# A nanobody against Cas2, side chain by side chain

The starting design is a nanobody that sits against a strand and a neighbouring helix of its target, the bacterial CRISPR-associated endoribonuclease Cas2.

Cas2 sequence: MDVFVVVTYDIADRARRAEVSSELENYGMRVQRSVFECYLDPDQIDALKESLFAMIDDSADNVRFYFLCRKDRARVSIEGVKLIYRDEDYFMI

Starting nanobody: QVQLVESGGGSVQAGGSLRLSCAASGQTFINLTVGWFRQAPGKEREGVAALDGFFKRTYYADSVKGRFTVSLDNAKNTVYLQMNSLKPEDTALYYCAAALAAILGALRPESYDYWGQGTQVTVSA

Residues are numbered sequentially along each chain, without an antibody scheme. Every structure and binding outcome here is computed, not measured.

In the nanobody's CDR3 loop, Ala102 and Leu104 form backbone hydrogen bonds with the target's Phe65 and Val63, while Arg108 makes a salt bridge to its Asp10. From CDR2, Phe54 and Phe55 lean on the target's Phe67. Each mutant alters the nanobody and is compared with the template, the best design so far.

## CDR2 and the CDR3 contacts

What comes of mutating phenylalanine 55 to valine and leucine 104 to alanine? The pair is predicted to be severely harmful. No reliable pose emerges, perhaps because both side chains shrink away from a greasy target surface around Phe65.

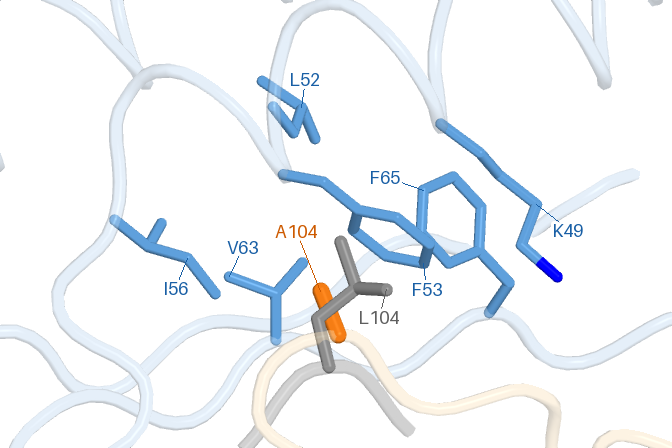
Leucine 104 to alanine near the target's Leu52, Phe53 and Phe65, with the old side chain gray, the new orange and target residues blue. Throughout, dashed lines are the polar contacts of just the one model drawn; the text goes by what most predictions agree on, which may be fewer bonds.

How about phenylalanine 29 to glutamine, alanine 106 to serine and serine 111 to aspartate? These are predicted to boost binding, and become the template. Asp111 keeps serine's hydrogen bonds to the target's Asn62 and Arg64, the other two make no lasting contact, and Phe55 reaches the target's Ile45. The contacts hardly explain the gain.

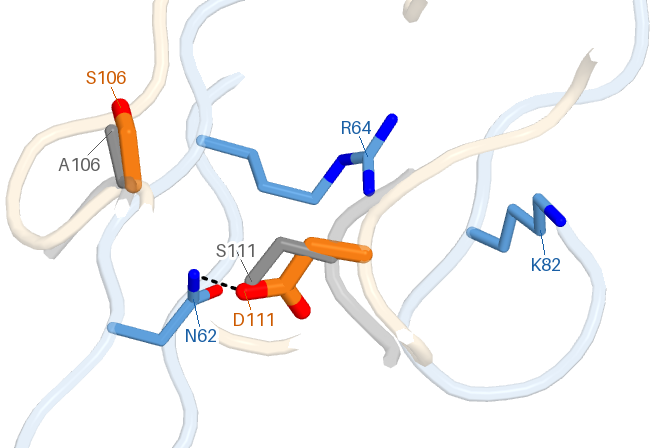
Serine 111 to aspartate and alanine 106 to serine, with the target's Asn62, Arg64 and Lys82.

Next, what of phenylalanine 55 to tyrosine with tyrosine 114 to lysine? The mutant is predicted to be strongly deleterious. Tyr55 retains the target's Lys49 but loses Ile45, Phe65 and Phe67, suggesting that a hydroxyl suits this nonpolar patch poorly. Lys114 gives up a faint touch on the target's Tyr90.

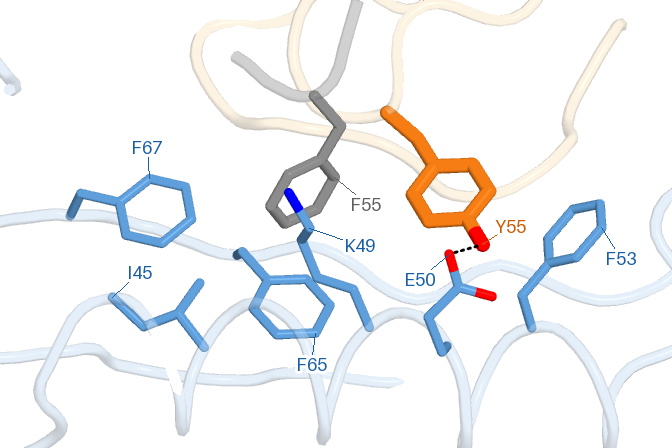
Phenylalanine 55 to tyrosine, beside the target's Lys49, Phe65 and Phe67.

And phenylalanine 55 to tyrosine with alanine 101 to valine and glycine 105 to asparagine? This is predicted to diminish binding sharply. The pose is uncertain, so blame cannot be assigned, though the extra bulk may crowd the target's Tyr66 and its loop around Asp58.

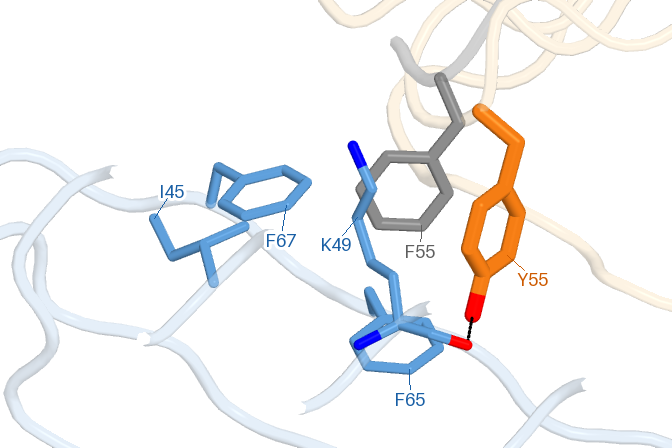
Phenylalanine 55 to tyrosine, with the target's Ile45, Phe65 and Phe67.

What do alanine 102 to isoleucine and arginine 108 to glycine do? They are predicted to be very harmful. Ile102 preserves alanine's contacts, but glycine forfeits the salt bridge to the target's Asp10, and Phe55 slips off the target's Phe65 and Phe67.

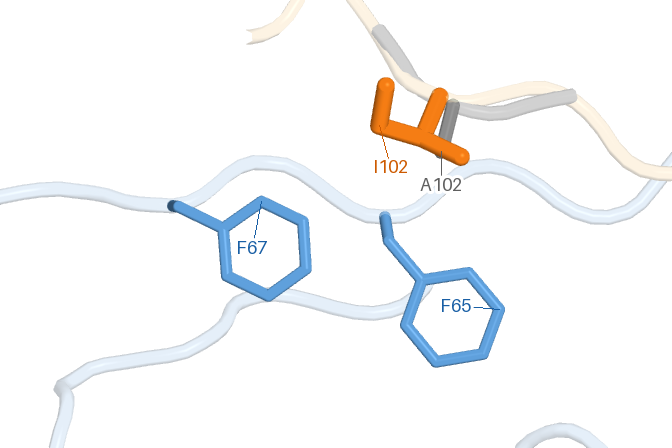
Alanine 102 to isoleucine, against the target's Phe65 and Phe67.

What happens with aspartate 52 to serine and phenylalanine 54 to valine? The pair is predicted to be beneficial and is carried forward. Position 52 makes no lasting contact either way, and Val54 only grazes the target's Phe67. The nanobody's Leu32 now meets Phe67, Tyr90 and Met92 on the target, possibly using room the ring vacates.

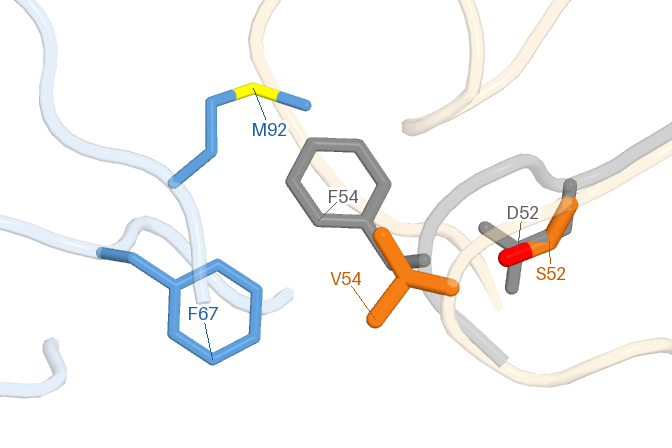
Phenylalanine 54 to valine and aspartate 52 to serine, with the target's Phe67 and Met92.

How does phenylalanine 55 to leucine fare alongside arginine 108 to glycine? It is predicted to be highly deleterious. Leu55 adds a backbone hydrogen bond with the target's Lys49 but misses Phe67, and the salt bridge to the target's Asp10 again disappears.

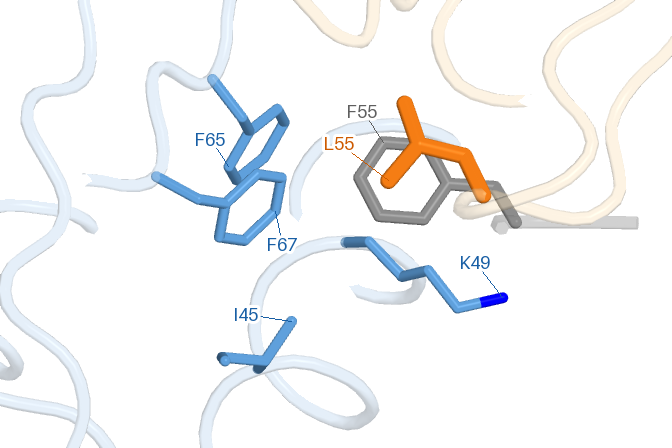
Phenylalanine 55 to leucine, near the target's Lys49, Phe65 and Phe67.

What about isoleucine 103 to glutamate and glycine 105 to lysine? These are predicted to diminish binding greatly, leaving no trustworthy pose. Ile103 rests against the target's Arg64 in the template, while Gly105 skims Ile56, Asp58 and Asp61. Although the new charges look complementary, space may matter more here.

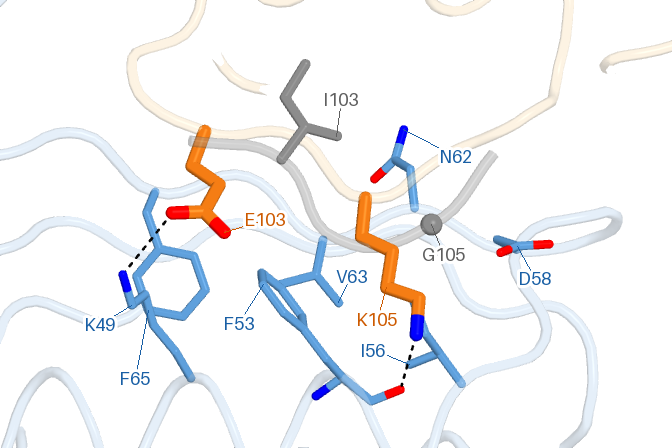
Glycine 105 to lysine and isoleucine 103 to glutamate, with the target's Ile56, Asp58 and Asn62.

Suppose phenylalanine 55 to leucine comes with leucine 100 to glutamate? The mutant is predicted to be harmful. Leu55 again misses the target's Phe67, and Glu100 only brushes Tyr85, where leucine sat snugly. The nanobody shifts, and its Leu32 loses its hydrophobic partners.

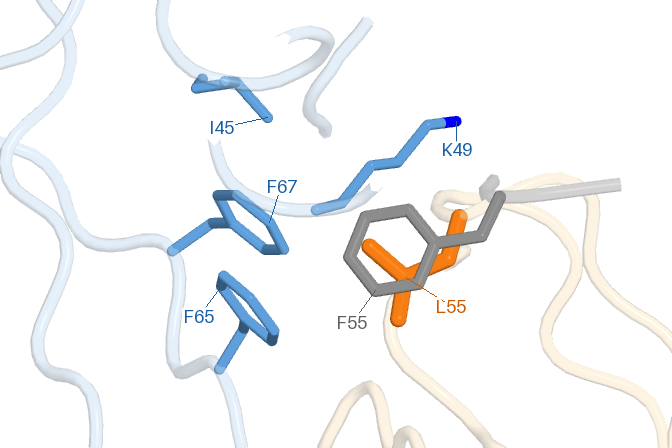
Phenylalanine 55 to leucine, with the target's Ile45, Lys49 and Phe67.

## The helix face and the strand edge

What follows from leucine 104 to isoleucine, arginine 108 to glutamine and aspartate 111 to lysine? The trio is predicted to be severely deleterious. Ile104 keeps leucine's contacts and adds the target's Ile56. Lys111 takes over the bridge to the target's Asp10 from position 108, but no longer pairs with Arg64, so the rearranged charges are a plausible cause.

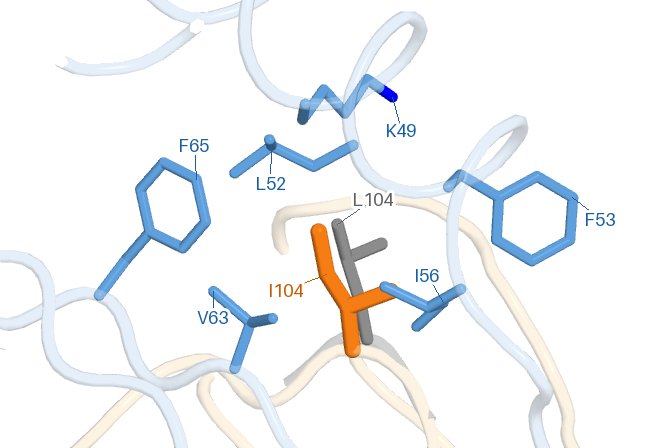
Leucine 104 to isoleucine, among the target's Phe53, Ile56 and Phe65.

How do arginine 57 to tyrosine and leucine 104 to phenylalanine fare? They are predicted to be helpful, and form the new template. In a shifted pose, Phe104 adds the target's Leu52, Ile56 and Val63 to leucine's contacts, apparently filling the pocket between helix and strand more fully. Tyr57 stays against the target's Phe53, shedding both a salt bridge to Glu50 and a like-charge encounter with Lys49. Either mutation could drive the gain.

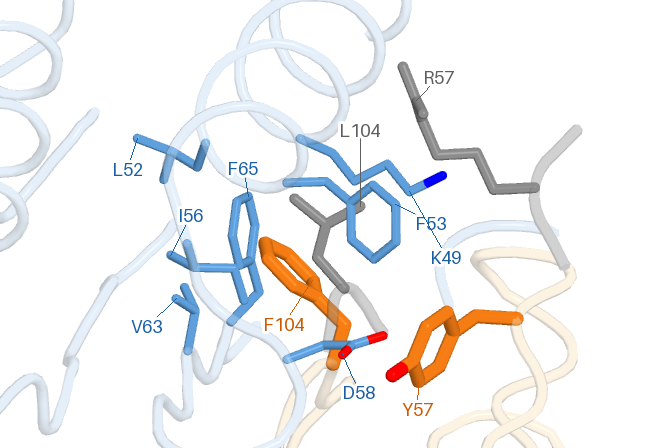
Leucine 104 to phenylalanine and arginine 57 to tyrosine, with the target's Leu52, Phe53 and Ile56.

What of asparagine 31 to proline with aspartate 111 to glutamate? This is predicted to diminish binding. Glu111 keeps aspartate's bonds to the target's Asn62 and Arg64, and position 31 remains peripheral. The pose moves and Phe104 leaves the target's Lys49, but the cause is unclear.

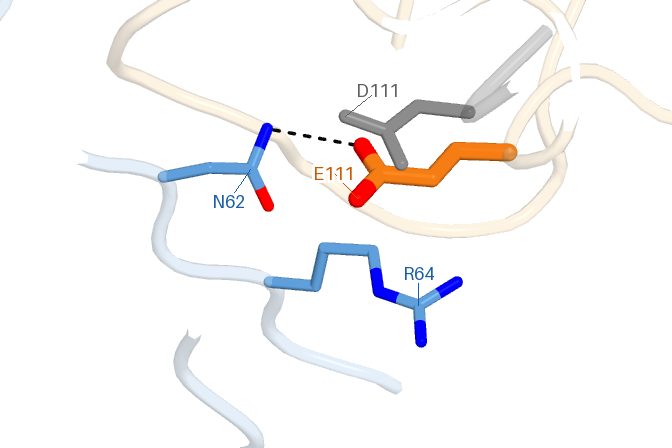
Aspartate 111 to glutamate, beside the target's Asn62 and Arg64.

## The target's acidic loop and adjoining pocket

What happens with glutamine 29 to asparagine, glycine 105 to phenylalanine and serine 106 to histidine? The mutant is predicted to be very harmful, with no dependable pose. In this template Ser106 hydrogen-bonds to the target's Asp58, Asp61 and Asn62, and two new rings may not fit so close to that loop.

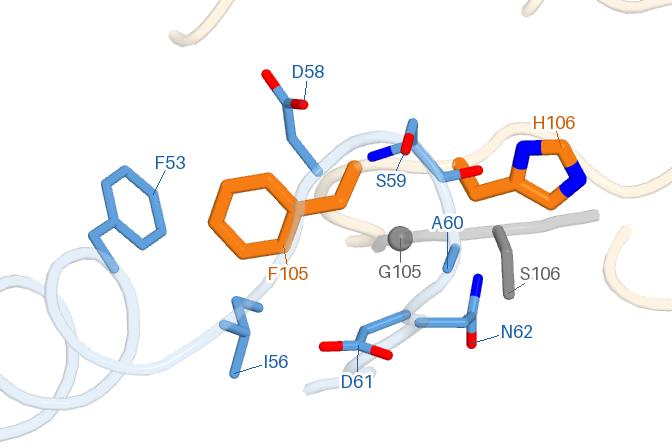
Serine 106 to histidine and glycine 105 to phenylalanine, by the target's Asp58, Ala60 and Asp61.

And asparagine 31 to glutamate with phenylalanine 104 to serine? These are predicted to diminish binding drastically. Glu31 finds no steady partner. Ser104 gains a hydrogen bond to the target's Val63 backbone, but of the ring's hydrophobic contacts only Phe53 survives, probably leaving the pocket largely empty.

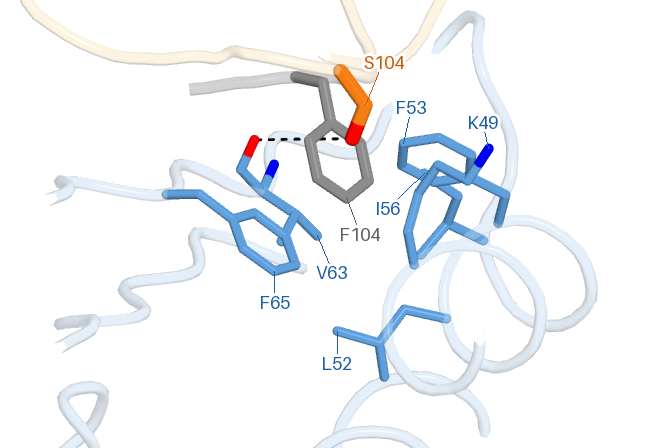
Phenylalanine 104 to serine, among the target's Phe53, Val63 and Phe65.

What about tyrosine 57 to methionine, leucine 100 to valine and isoleucine 103 to aspartate? Together they are predicted to be strongly deleterious. With no credible pose the reason stays open, though this mutant also puts an acid where isoleucine lies along the target's Arg64.

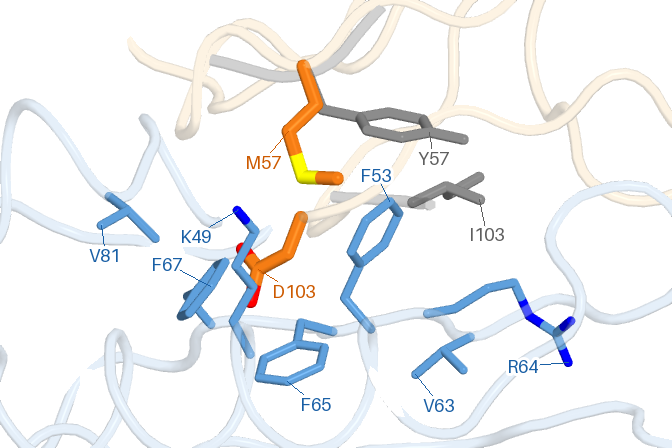
Isoleucine 103 to aspartate and tyrosine 57 to methionine, overlaid on the template's pose, with the target's Phe53 and Arg64.

How does leucine 32 to tyrosine fare with phenylalanine 104 to tyrosine? The pair is predicted to be harmful. Tyr32 still meets the target's Phe67, but Tyr104 loses Lys49, Leu52 and Phe65 and reaches Asp58 as the pose shifts. Its hydroxyl may resist burial.

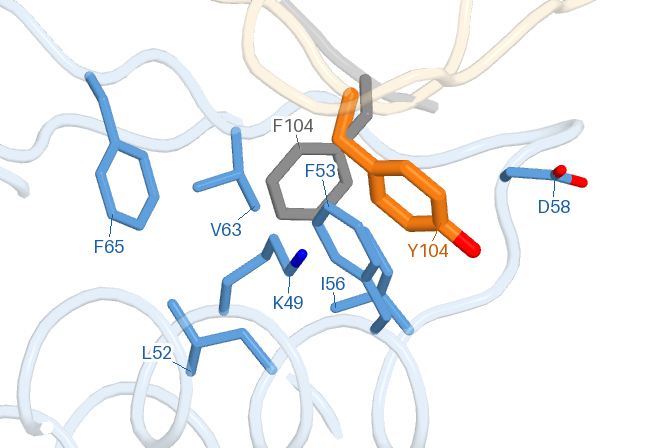
Phenylalanine 104 to tyrosine, with the target's Phe53, Asp58 and Phe65.

What do leucine 100 to isoleucine, alanine 101 to tyrosine and serine 106 to glutamine bring? They are predicted to diminish binding steeply. Tyr101 gains a hydrogen bond to the target's Arg64, but the pose moves and Ile100 makes no lasting contact. Gln106 loses serine's contact with the target's Ala60 and its side-chain bond to the Asp61 backbone.

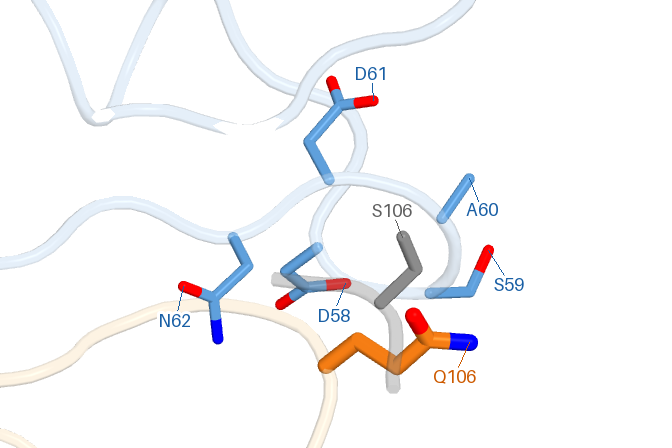
Serine 106 to glutamine, along the target's Asp58, Ala60 and Asp61.

What comes of phenylalanine 104 to leucine and aspartate 111 to proline? The mutant is predicted to be deleterious. The pose shifts, Leu104 falls short of the target's Ile56, and proline cannot supply aspartate's hydrogen bond to Asn62 or salt bridge to Arg64.

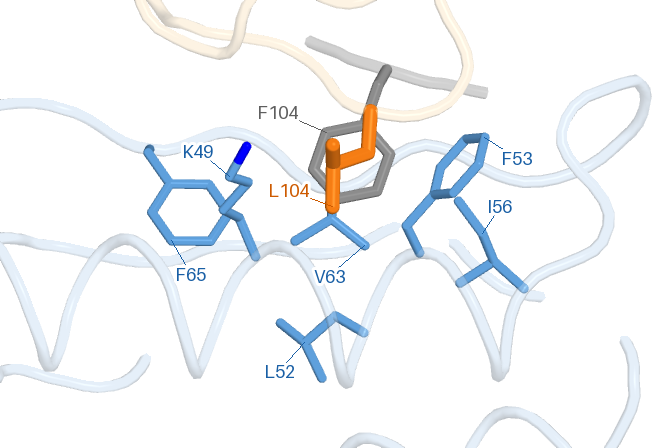
Phenylalanine 104 to leucine, among the target's Leu52, Ile56 and Phe65.

## What Cas2 asks of a binder

The best design carries Gln29, Ser52, Val54, Tyr57, Phe104, Ser106 and Asp111. Its modelled interface is confident, and it is predicted to bind far better than the start.

Final nanobody: QVQLVESGGGSVQAGGSLRLSCAASGQTQINLTVGWFRQAPGKEREGVAALSGVFKYTYYADSVKGRFTVSLDNAKNTVYLQMNSLKPEDTALYYCAAALAAIFGSLRPEDYDYWGQGTQVTVSA

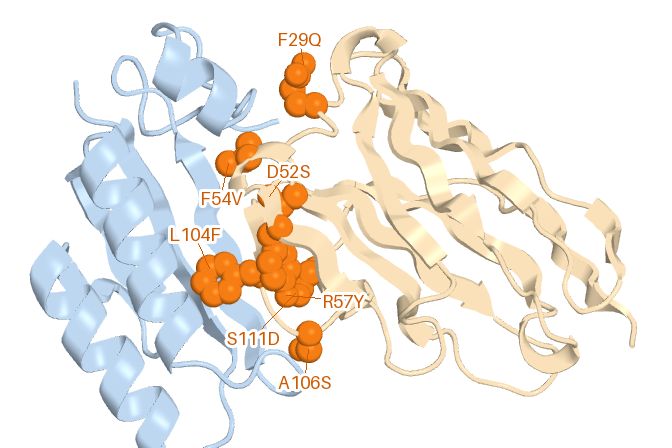
The final complex, with Cas2 pale blue, the nanobody pale orange and side chains that differ from the start as orange spheres.

Because the mutations come in groups, each preference is an inference. The predictions favor a CDR3 whose backbone pairs with the target's Val63 and Phe65, with phenylalanine at 104 filling the pocket lined by Leu52, Phe53 and Ile56. Nearby, they favor the nanobody's Phe55 against the target's Phe65, its Tyr57 against Phe53, and its Leu32 and compact Val54 by Phe67.

On the polar side, they favor glycine at 105 and serine at 106 beside the target's acidic loop, arginine at 108 for the target's Asp10, and aspartate at 111 for its Asn62 and Arg64. They argue against small or hydroxyl-bearing side chains at 55 and 104, acids at 103, added bulk at 101, 102 or 105, and giving up either salt bridge.